A phenylalanine lying between two prolines in a loop marks the site on the target, a TFIIB-type zinc ribbon-containing protein. A 94-residue minibinder was modelled against it, presenting two helices and a loop.

Target sequence: MGNKKSGDDGELEVCKLVDCPNCGKELMLLPPNYPLYDIQCTGCSFRAQVKTNNSKPKTVVFGAGWQIMDKVLKSGFMVPSLFLNFKWEEKGVEKQEIRFYPFVPKKNLHKYKLSETARRANYWMFRYIGMDTLPYFEVYKK

Starting binder sequence: QERIVIIIPLRMTRSQALKIVEILLYFLDEAEDDDDEDEEDLARKYKMIRKVMKLLQKLYKNPKSKNARRNLEKAAKLIKELLGDNVIVIQADN

Predicted complex (target, then binder):
């Protein structure tokens, strides 16, 4: 397993394949470990998270640590916009679909605790649920 | 008592369309009541928002379309149905 930077090439891929949903200009990476967001627009204030999955599009997608999301929800600000980048293979042909979600309601966030056998017992995480029914724009498909 | 005003311009920008969609989802999330909420009702509301998204997309992608006013009227009607008495929808001929 490569480090997180090499495993996060999906963020750069979204920047290359998709124009800013807000203004149409180019997207770029935010610095490594930047809180909450992965990418931003070069021409406006748009920012978003990216989650890359090596699978066909699916309705449940792993998120991240709950602590930061909990702060966002308690602040009264909107949950970050989200790109879901799905990559898979059918009969040797590479397939890809990128979905853009302008807003993810609380009902689509599922909080869960890592098991007691996990290295970080009592650590809270979240996953995105119901992502097939939550409204999105299909911003790339091959 | 307090109502929000959503202005839907005939000449819509991509940014305006995204903001309207964000507002719809935000208020749906805040307005949902556990008493009578079920998956079928939520799915119906999400389907309506998807229709609004497609209509708004047509407006900013094809601003001179002969169907633009009809698409505007359809979107306004759906937004009013989604938010009911909590919203005043204004169709702007800019």
């Amino acid at each position: 397993m490569g480090n997180k930077k090499s495993g996060d090439d999906g963020e750069l891929e979204v920047c290359k394949l998709v124009d800013c949903p807000n203004c149409g200009k180019e997207l770029m990476l935010l610095p490594p470990n930047y809180p909450l967001y992965d990418i931003q627009c070069t021409g406006c204030s748009f920012r978003a998270q990216v989650k890359t999955n090596n699978s066909k599009p699916k309705t449940v997608v792993f998120g991240a640590g709950w602590q930061i999301m909990d702060k966002v929800l308690k602040s009264g600000f909107m949950v970050p916009s989200l790109f879901l980048n799905f990559k898979w293979e059918e009969k040797g042909v590479e397939k890809q679909e990128i979905r853009f979600y302008p807003f993810v309601p609380k009902k689509n966030l599922h909080k869960y605790k890592l098991s007691e056998t996990a290295r970080r017992a009592n650590y809270w995480m979240f996953r995105y649920i119901g992502m097939d029914t939550l409204p999105y724009f299909e911003v790339y498909k091959k | 008592q307090e109502r929000i005003v959503i202005i839907i311009p005939l000449r819509m920008t991509r940014s305006q369309a995204l903001k309207i969609v964000e507002i719809l989802l935000y208020f749906l999330d805040e307005a949902e009541d556990d008493d009578d909420e079920d998956e079928e009702d939520l799915a119906r509301k999400y389907k309506m928002i998807r229709k609004v998204m497609k209509l708004l997309q047509k407006l900013y992608k094809n601003p001179k379309s002969k169907n633009a006013r009809r698409n505007l009227e359809k979107a306004a009607k759906l937004i009013k149905e989604l938010l009911g008495d909590n919203v005043i929808v204004i169709q702007a001929d800019n």

All structures and effects on binding were computed judgements of a predicted interface, and none was measured. Each variant carried replacements in the binder and was compared with the incumbent, the best design up to that point.

## Glu22Gln/Tyr46Leu

Glu22, in the first helix, touched target Pro102. Tyr46, in the second, hydrogen-bonded to target Asn108 and lay against Thr133, Leu134 and Pro135. The variant was predicted to underperform the starting design. Gln22 added target Met78 and a hydrogen bond to the Pro102 backbone, but Leu46 kept only Pro135, probably for want of tyrosine's reach and hydroxyl.

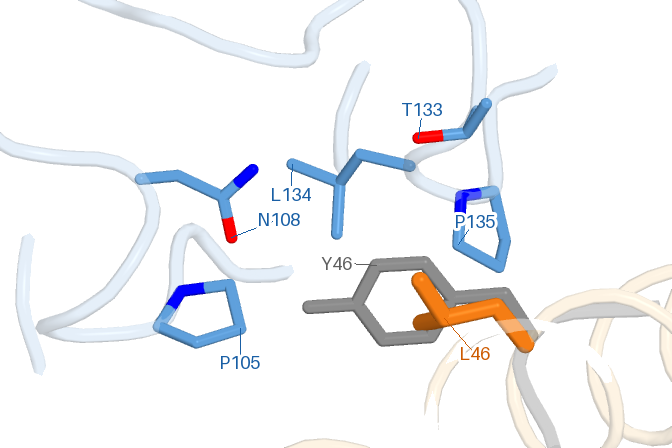
Tyr46Leu near target Asn108, Thr133, Leu134 and Pro135, with the old side chain gray, the new one orange and target residues blue. Only one of the repeated predictions is pictured each time, with dashes for its possible hydrogen bonds; only those that persist from model to model count as bonds in the text.

## Leu42Asn/Arg50Ile

In the second helix, Leu42 rested against target Lys107, while Arg50 touched Pro135 and hydrogen-bonded to the Thr133 backbone. The predicted result was a large loss of binding. The complex could not be modelled reliably; asparagine's polarity or isoleucine's lack of a side-chain hydrogen-bond donor could have been responsible.

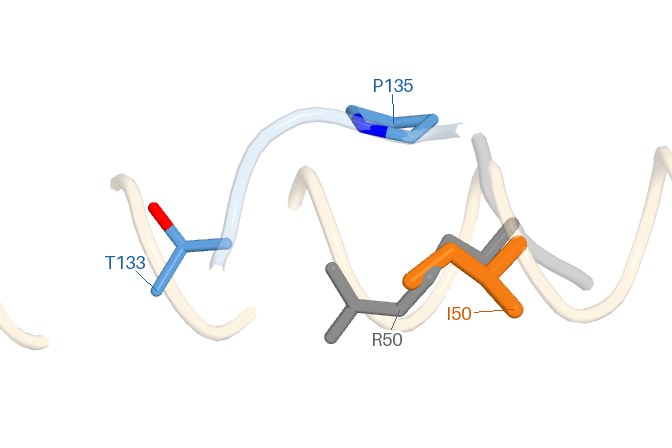
Arg50Ile with target Thr133 and Pro135.

## Glu22Gln

Glu22, which touched target Pro102, was replaced alone. The computed outcome was positive for binding, and the variant became the incumbent. Gln22 reached target Met78 and hydrogen-bonded to Ser81 and the Pro102 backbone. An amide can donate to a backbone carbonyl, as a carboxylate cannot, which probably explained the gain. The earlier loss with Glu22Gln/Tyr46Leu could now be assigned to Tyr46Leu.

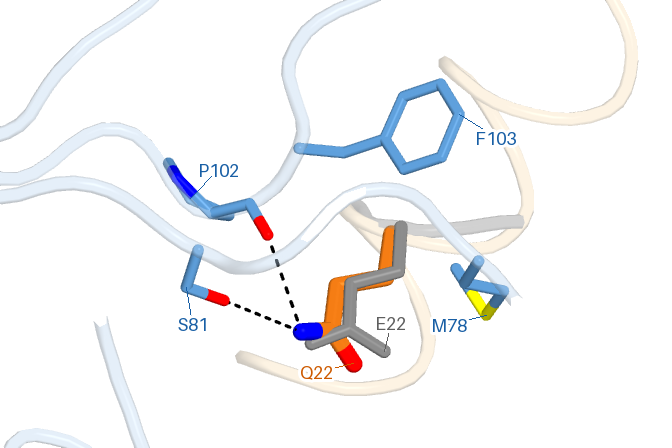
Glu22Gln with target Met78, Ser81, Pro102 and Phe103.

## Tyr26Gln/Ala43Gln

Tyr26, in the first helix, lay against target Met78 and Phe103; Ala43, in the second, had no steady partner. The variant was expected to bind better, and both replacements were carried forward. Gln26 retained Phe103, while the longer side chain at 43 reached target Thr133 and hydrogen-bonded to it. That bond was a plausible benefit, although neither replacement was tested alone.

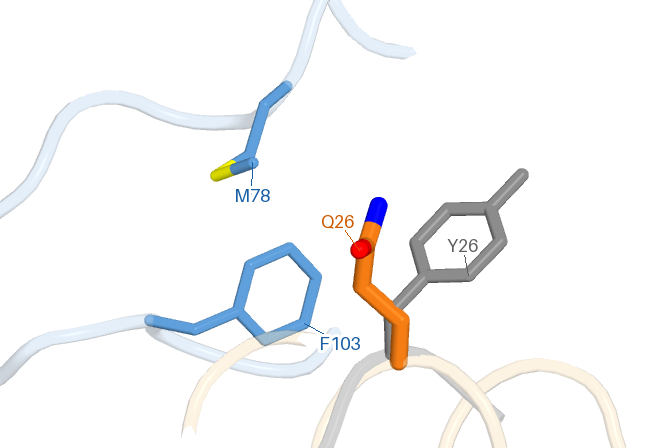
Tyr26Gln with target Met78 and Phe103.

## Asp29Leu

Asp29, in the first helix, touched target Phe103 and Pro105 and held Lys106 through a salt bridge and a backbone hydrogen bond. Leucine gave a worse predicted binder. It kept only Pro105, suggesting that a nonpolar contact could not compensate for the polar bonds to Lys106.

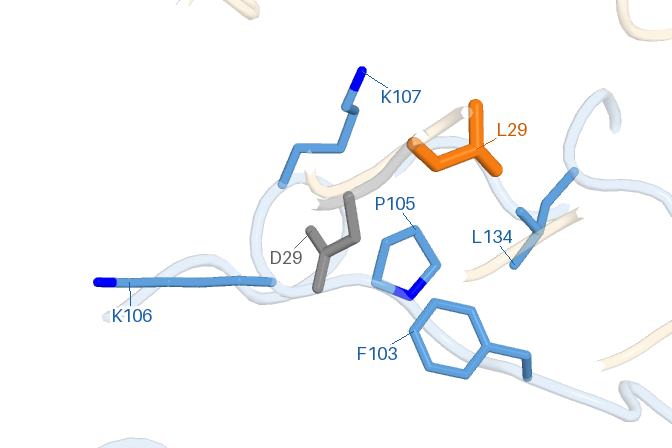
Asp29Leu with target Phe103, Pro105 and Lys106.

## Leu25Asp/Gln43Ser

Leu25, in the first helix, sat against target Phe103 and Pro135, and Gln43 hydrogen-bonded to Thr133. The variant was predicted to fall far short of the incumbent, and no dependable binding geometry emerged. Placing a charge between nonpolar rings was probably costly, though the shorter serine may also have contributed.

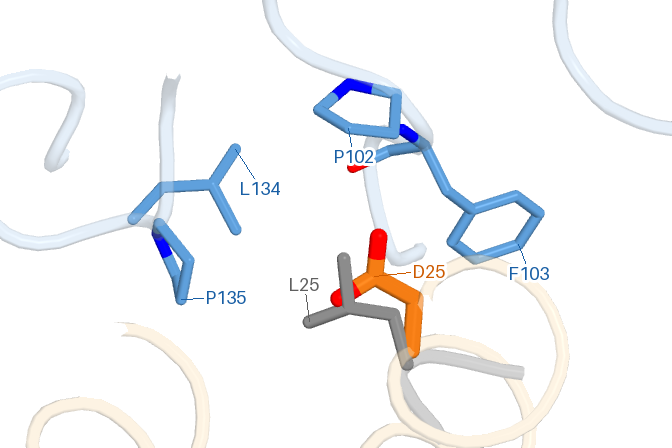
Leu25Asp, laid onto the earlier design's pose, with target Phe103 and Pro135.

## Leu25Ala/Asp29Tyr

Leu25 bridged target Phe103 and Pro135, while Asp29 paired with Lys106. Modelling indicated a large loss of binding and left the binder's position uncertain. Alanine may have left a cavity, and tyrosine could not form the salt bridge; the two effects were inseparable.

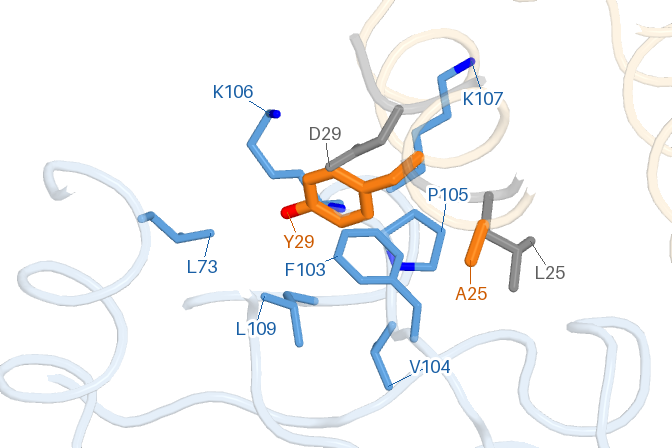
Asp29Tyr and Leu25Ala, laid onto the earlier design's pose, with target Phe103, Pro105 and Lys106.

## Arg14Lys

Arg14, early in the first helix, touched target Pro21 and Asn22. The computed outcome was essentially flat for binding, and arginine stayed. Lysine only grazed target Cys20, Pro21 and Asn22, suggesting that close contact here contributed little.

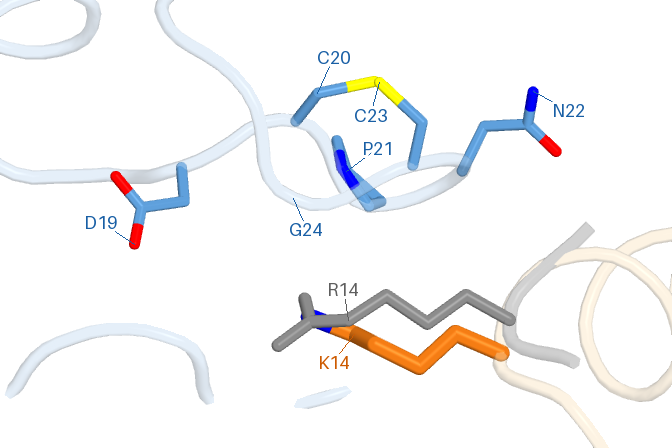
Arg14Lys with target Cys20, Pro21 and Asn22.

## Ser15Gly/Val21Ser

In the first helix, Ser15 hydrogen-bonded to target Asn22 through both side chain and backbone, and Val21 touched Pro102. The variant was predicted to bind better and became the incumbent. Gly15 kept the backbone bond and Ser21 kept Pro102, while binder Leu18 gained target Pro21 and binder Met53 gained Pro102. Smaller side chains perhaps let the helices settle closer, but neither replacement could be credited individually.

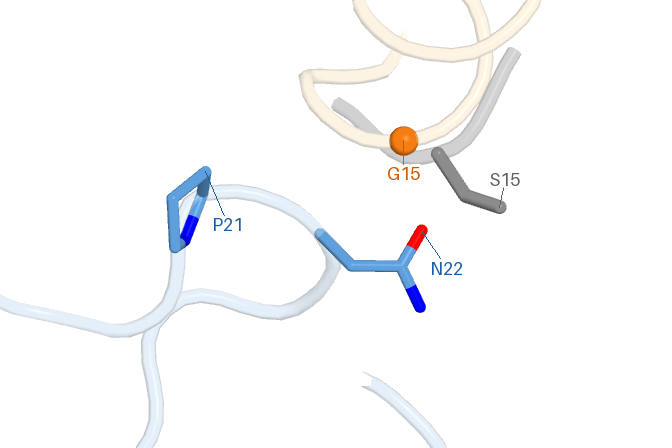
Ser15Gly with target Pro21 and Asn22.

## Arg14Lys in a new background

Arg14 now hydrogen-bonded to the backbone of target Cys20 and lay along Pro21 through Gly24. Lysine brought no appreciable change in predicted binding and was not adopted. It preserved the hydrogen bond and the Pro21 contact, so the arginine's wider coverage appeared dispensable.

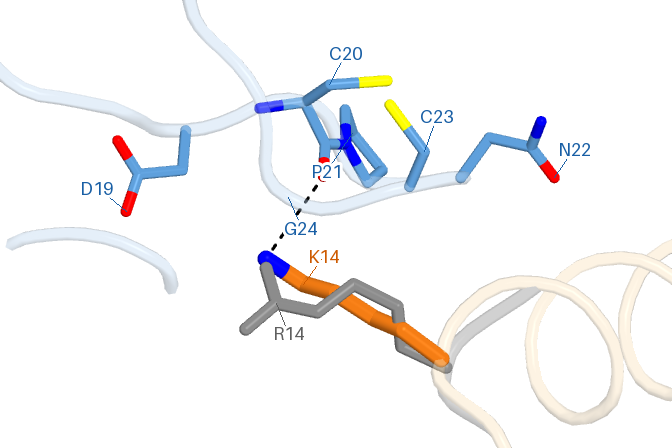
Arg14Lys beside the target loop from Asp19 to Gly24.

## Ser21Gln/Leu25Ile

Ser21 touched target Pro102, and Leu25 touched Phe103 and Pro135. The variant was predicted to underperform the incumbent badly, with no reliable placement on the target. Glutamine may have crowded Pro102, or isoleucine, branched close to the backbone, may have fitted poorly despite being as nonpolar as leucine.

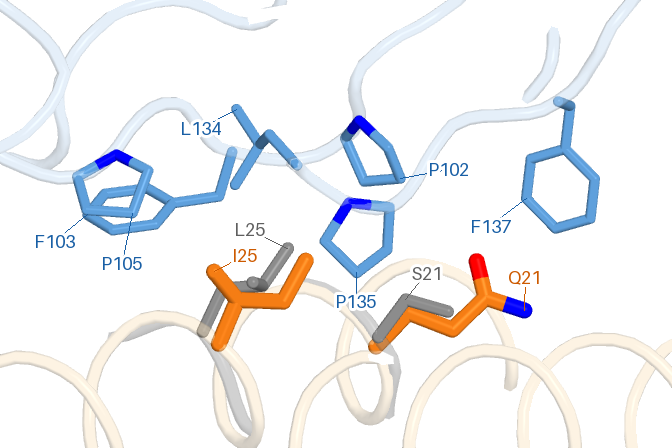
Leu25Ile and Ser21Gln with target Pro102, Phe103 and Pro135.

## Asp29Lys/Tyr46His

Asp29 formed the salt bridge to target Lys106, and Tyr46 spanned Asn108 and Thr133 through Pro135. The prediction was a large loss relative to the incumbent, without a trustworthy model of the complex. Lysine would be expected to repel Lys106, and histidine may have been too short to reach Asn108.

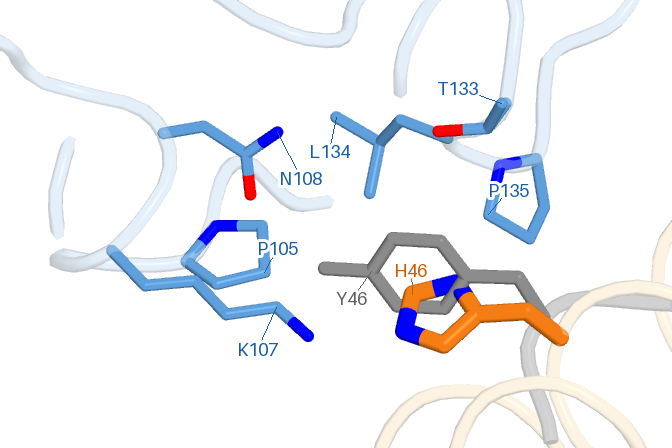
Tyr46His with target Asn108, Thr133, Leu134 and Pro135.

## Asp29Glu

Asp29, paired with target Lys106, was lengthened by one methylene group. The computed outcome was negative for binding. Glutamate kept target Phe103, Pro105 and the hydrogen bond to the Lys106 backbone, but lost the salt bridge. Charge alone seemed insufficient: the carboxylate also had to sit at a suitable distance.

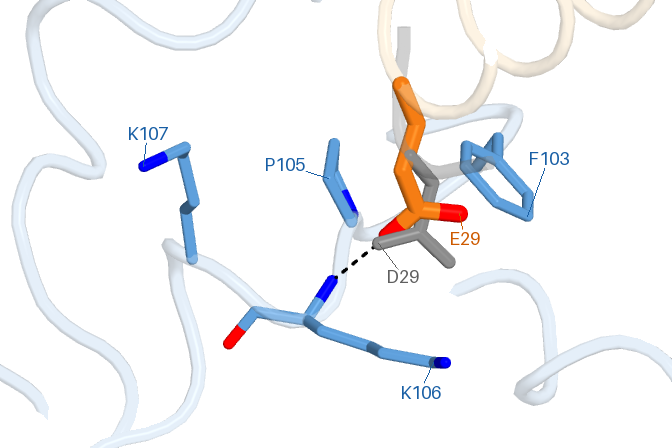
Asp29Glu with target Phe103, Pro105 and Lys106.

## Glu37Asp

Glu37, in the loop between the helices, by now only brushed target Lys107. The variant was expected to bind about as well as the incumbent, which stayed. Aspartate had no steady partner, suggesting that this peripheral contact mattered little.

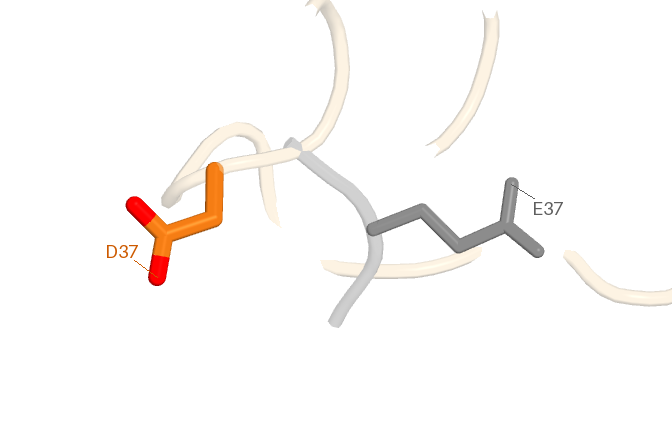
Glu37Asp, with the old binder laid onto the new pose and no target residue near enough to draw.

## Gln22Ala/Glu32Gln

Gln22 touched target Met78 and hydrogen-bonded to Ser81 and Pro102; Glu32, in the first helix, lay against Lys107. The pair gave a worse predicted binder. Ala22 just skimmed Pro102, and Gln32 scarcely reached Lys107. Loss of the amide's hydrogen bonds was the likelier cause, given the earlier result with Glu22Gln alone.

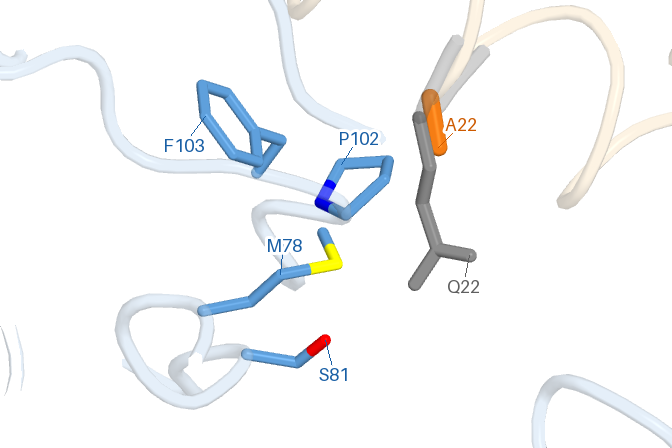
Gln22Ala with target Met78, Ser81 and Pro102.

## Leu25Tyr/Tyr46Trp

Leu25 and Tyr46 both touched target Pro135, with the former also against Phe103 and the latter bonded to Asn108. The variant was predicted to underperform the incumbent. Tyr25 spread to target Pro102, Pro105 and Leu134 and hydrogen-bonded to the Pro135 backbone. Trp46 gained Pro105 and Lys107 but lost Asn108 and Thr133. Broader contact apparently did not offset the missing Asn108 bond or possible crowding by the rings.

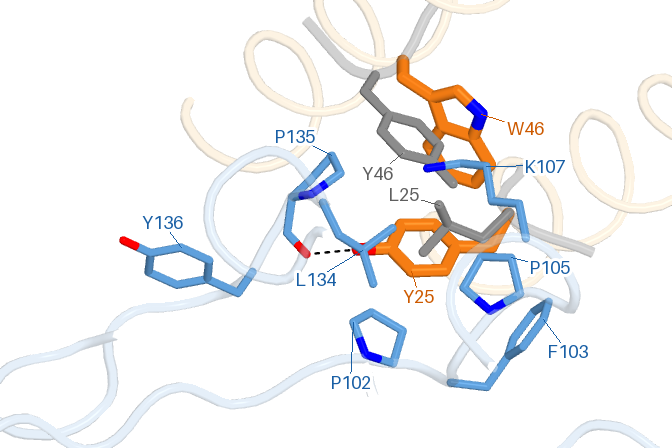
Leu25Tyr and Tyr46Trp with target Phe103, Pro105, Leu134 and Pro135.

## Leu18Tyr/Glu32Ala

Leu18, in the first helix, nestled among target Pro21, Asn22, Phe46, Phe100 and Pro102, while Glu32 touched Lys107. Predicted binding was roughly at parity with the incumbent, which was retained. Tyr18 kept all its partners except Pro21, and Ala32 made only glancing contact with Lys107. Unless opposing effects cancelled, position 18 accepted an aromatic ring and position 32 needed no charge.

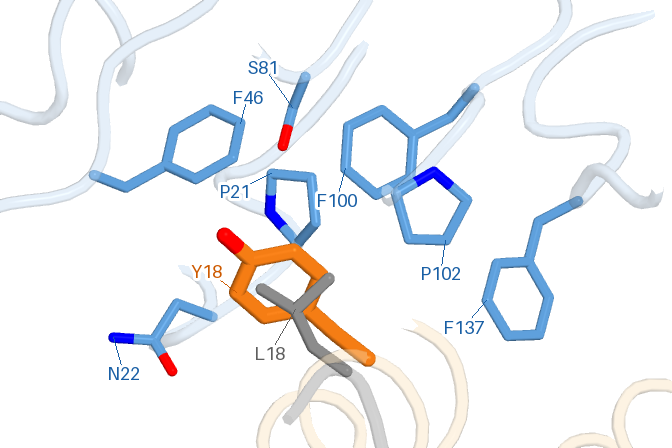
Leu18Tyr with target Pro21, Asn22, Phe46, Phe100 and Pro102.

## Arg14Trp/Leu18Asn

Arg14 bonded to the backbone of target Cys20, and Leu18 covered the patch around Phe46 and Phe100. The computed outcome was strongly negative for binding. Trp14 shifted toward target Phe100, Phe137 and Val139, bonding to the Pro21 backbone instead, and Asn18 kept only Phe100. Binder Gly15 also lost its bond to target Asn22. A small polar residue probably suited the patch poorly, though tryptophan may have displaced the helix too.

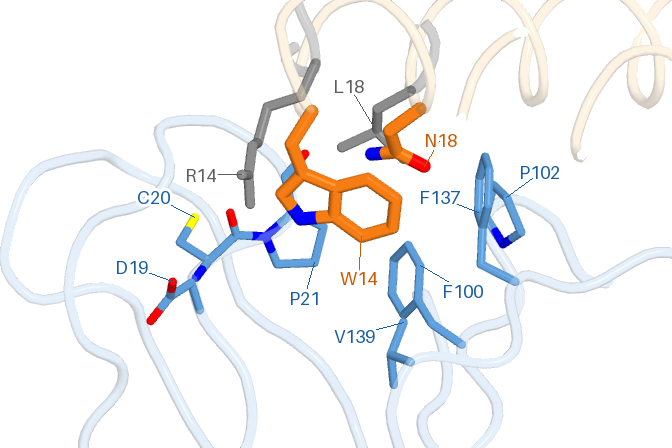
Arg14Trp and Leu18Asn with target Cys20, Pro21, Phe100, Phe137 and Val139.

## Asp29Lys/Leu42Gly

Asp29 held target Lys106, and Leu42 rested against Lys107. The variant was predicted to be far less able to bind. Lys29 retained only target Phe103, and Gly42 had no steady contact. Charge reversal and a helix-weakening glycine could each have contributed.

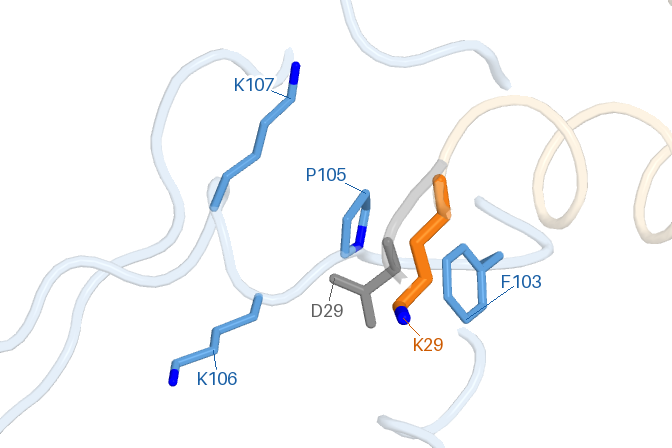
Asp29Lys with target Phe103, Pro105, Lys106 and Lys107.

## The resulting design

The best design combined Ser15Gly/Val21Ser/Glu22Gln/Tyr26Gln/Ala43Gln. Its interface was modelled with confidence, and it was predicted to bind far better than the starting design.

Final binder sequence: QERIVIIIPLRMTRGQALKISQILLQFLDEAEDDDDEDEEDLQRKYKMIRKVMKLLQKLYKNPKSKNARRNLEKAAKLIKELLGDNVIVIQADN

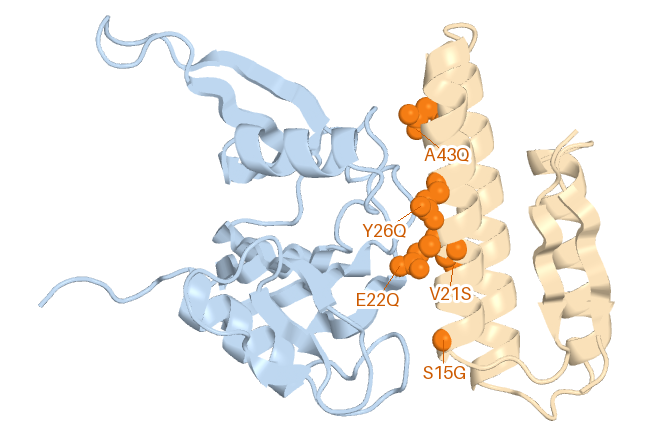
The final complex, with the target pale blue, the binder pale orange and side chains that differ from the start as orange spheres.

The predictions favored a nonpolar center bordered by precisely placed polar groups. At the center were binder Leu25 against target Phe103 and Pro135, and a large hydrophobic residue at 18 against target Phe46 and Phe100, although these positions were only ever changed alongside others. The clearest preferences were for Gln22 toward target Ser81 and the Pro102 backbone, Asp29 toward Lys106, and Tyr46 toward Asn108 and Pro135. Glutamines at binder positions 26 and 43 were favored as a pair, as were small residues at 15 and 21. Binder Leu42 and Arg50 seemed worth keeping, whereas lysine at 14, alanine at 32 and aspartate at 37 appeared tolerable.

The predictions argued against lengthening, neutralizing or reversing the acid at 29, giving up the tyrosine at 46, changing the shape or polarity of Leu25, and adding bulk merely to enlarge the contact surface.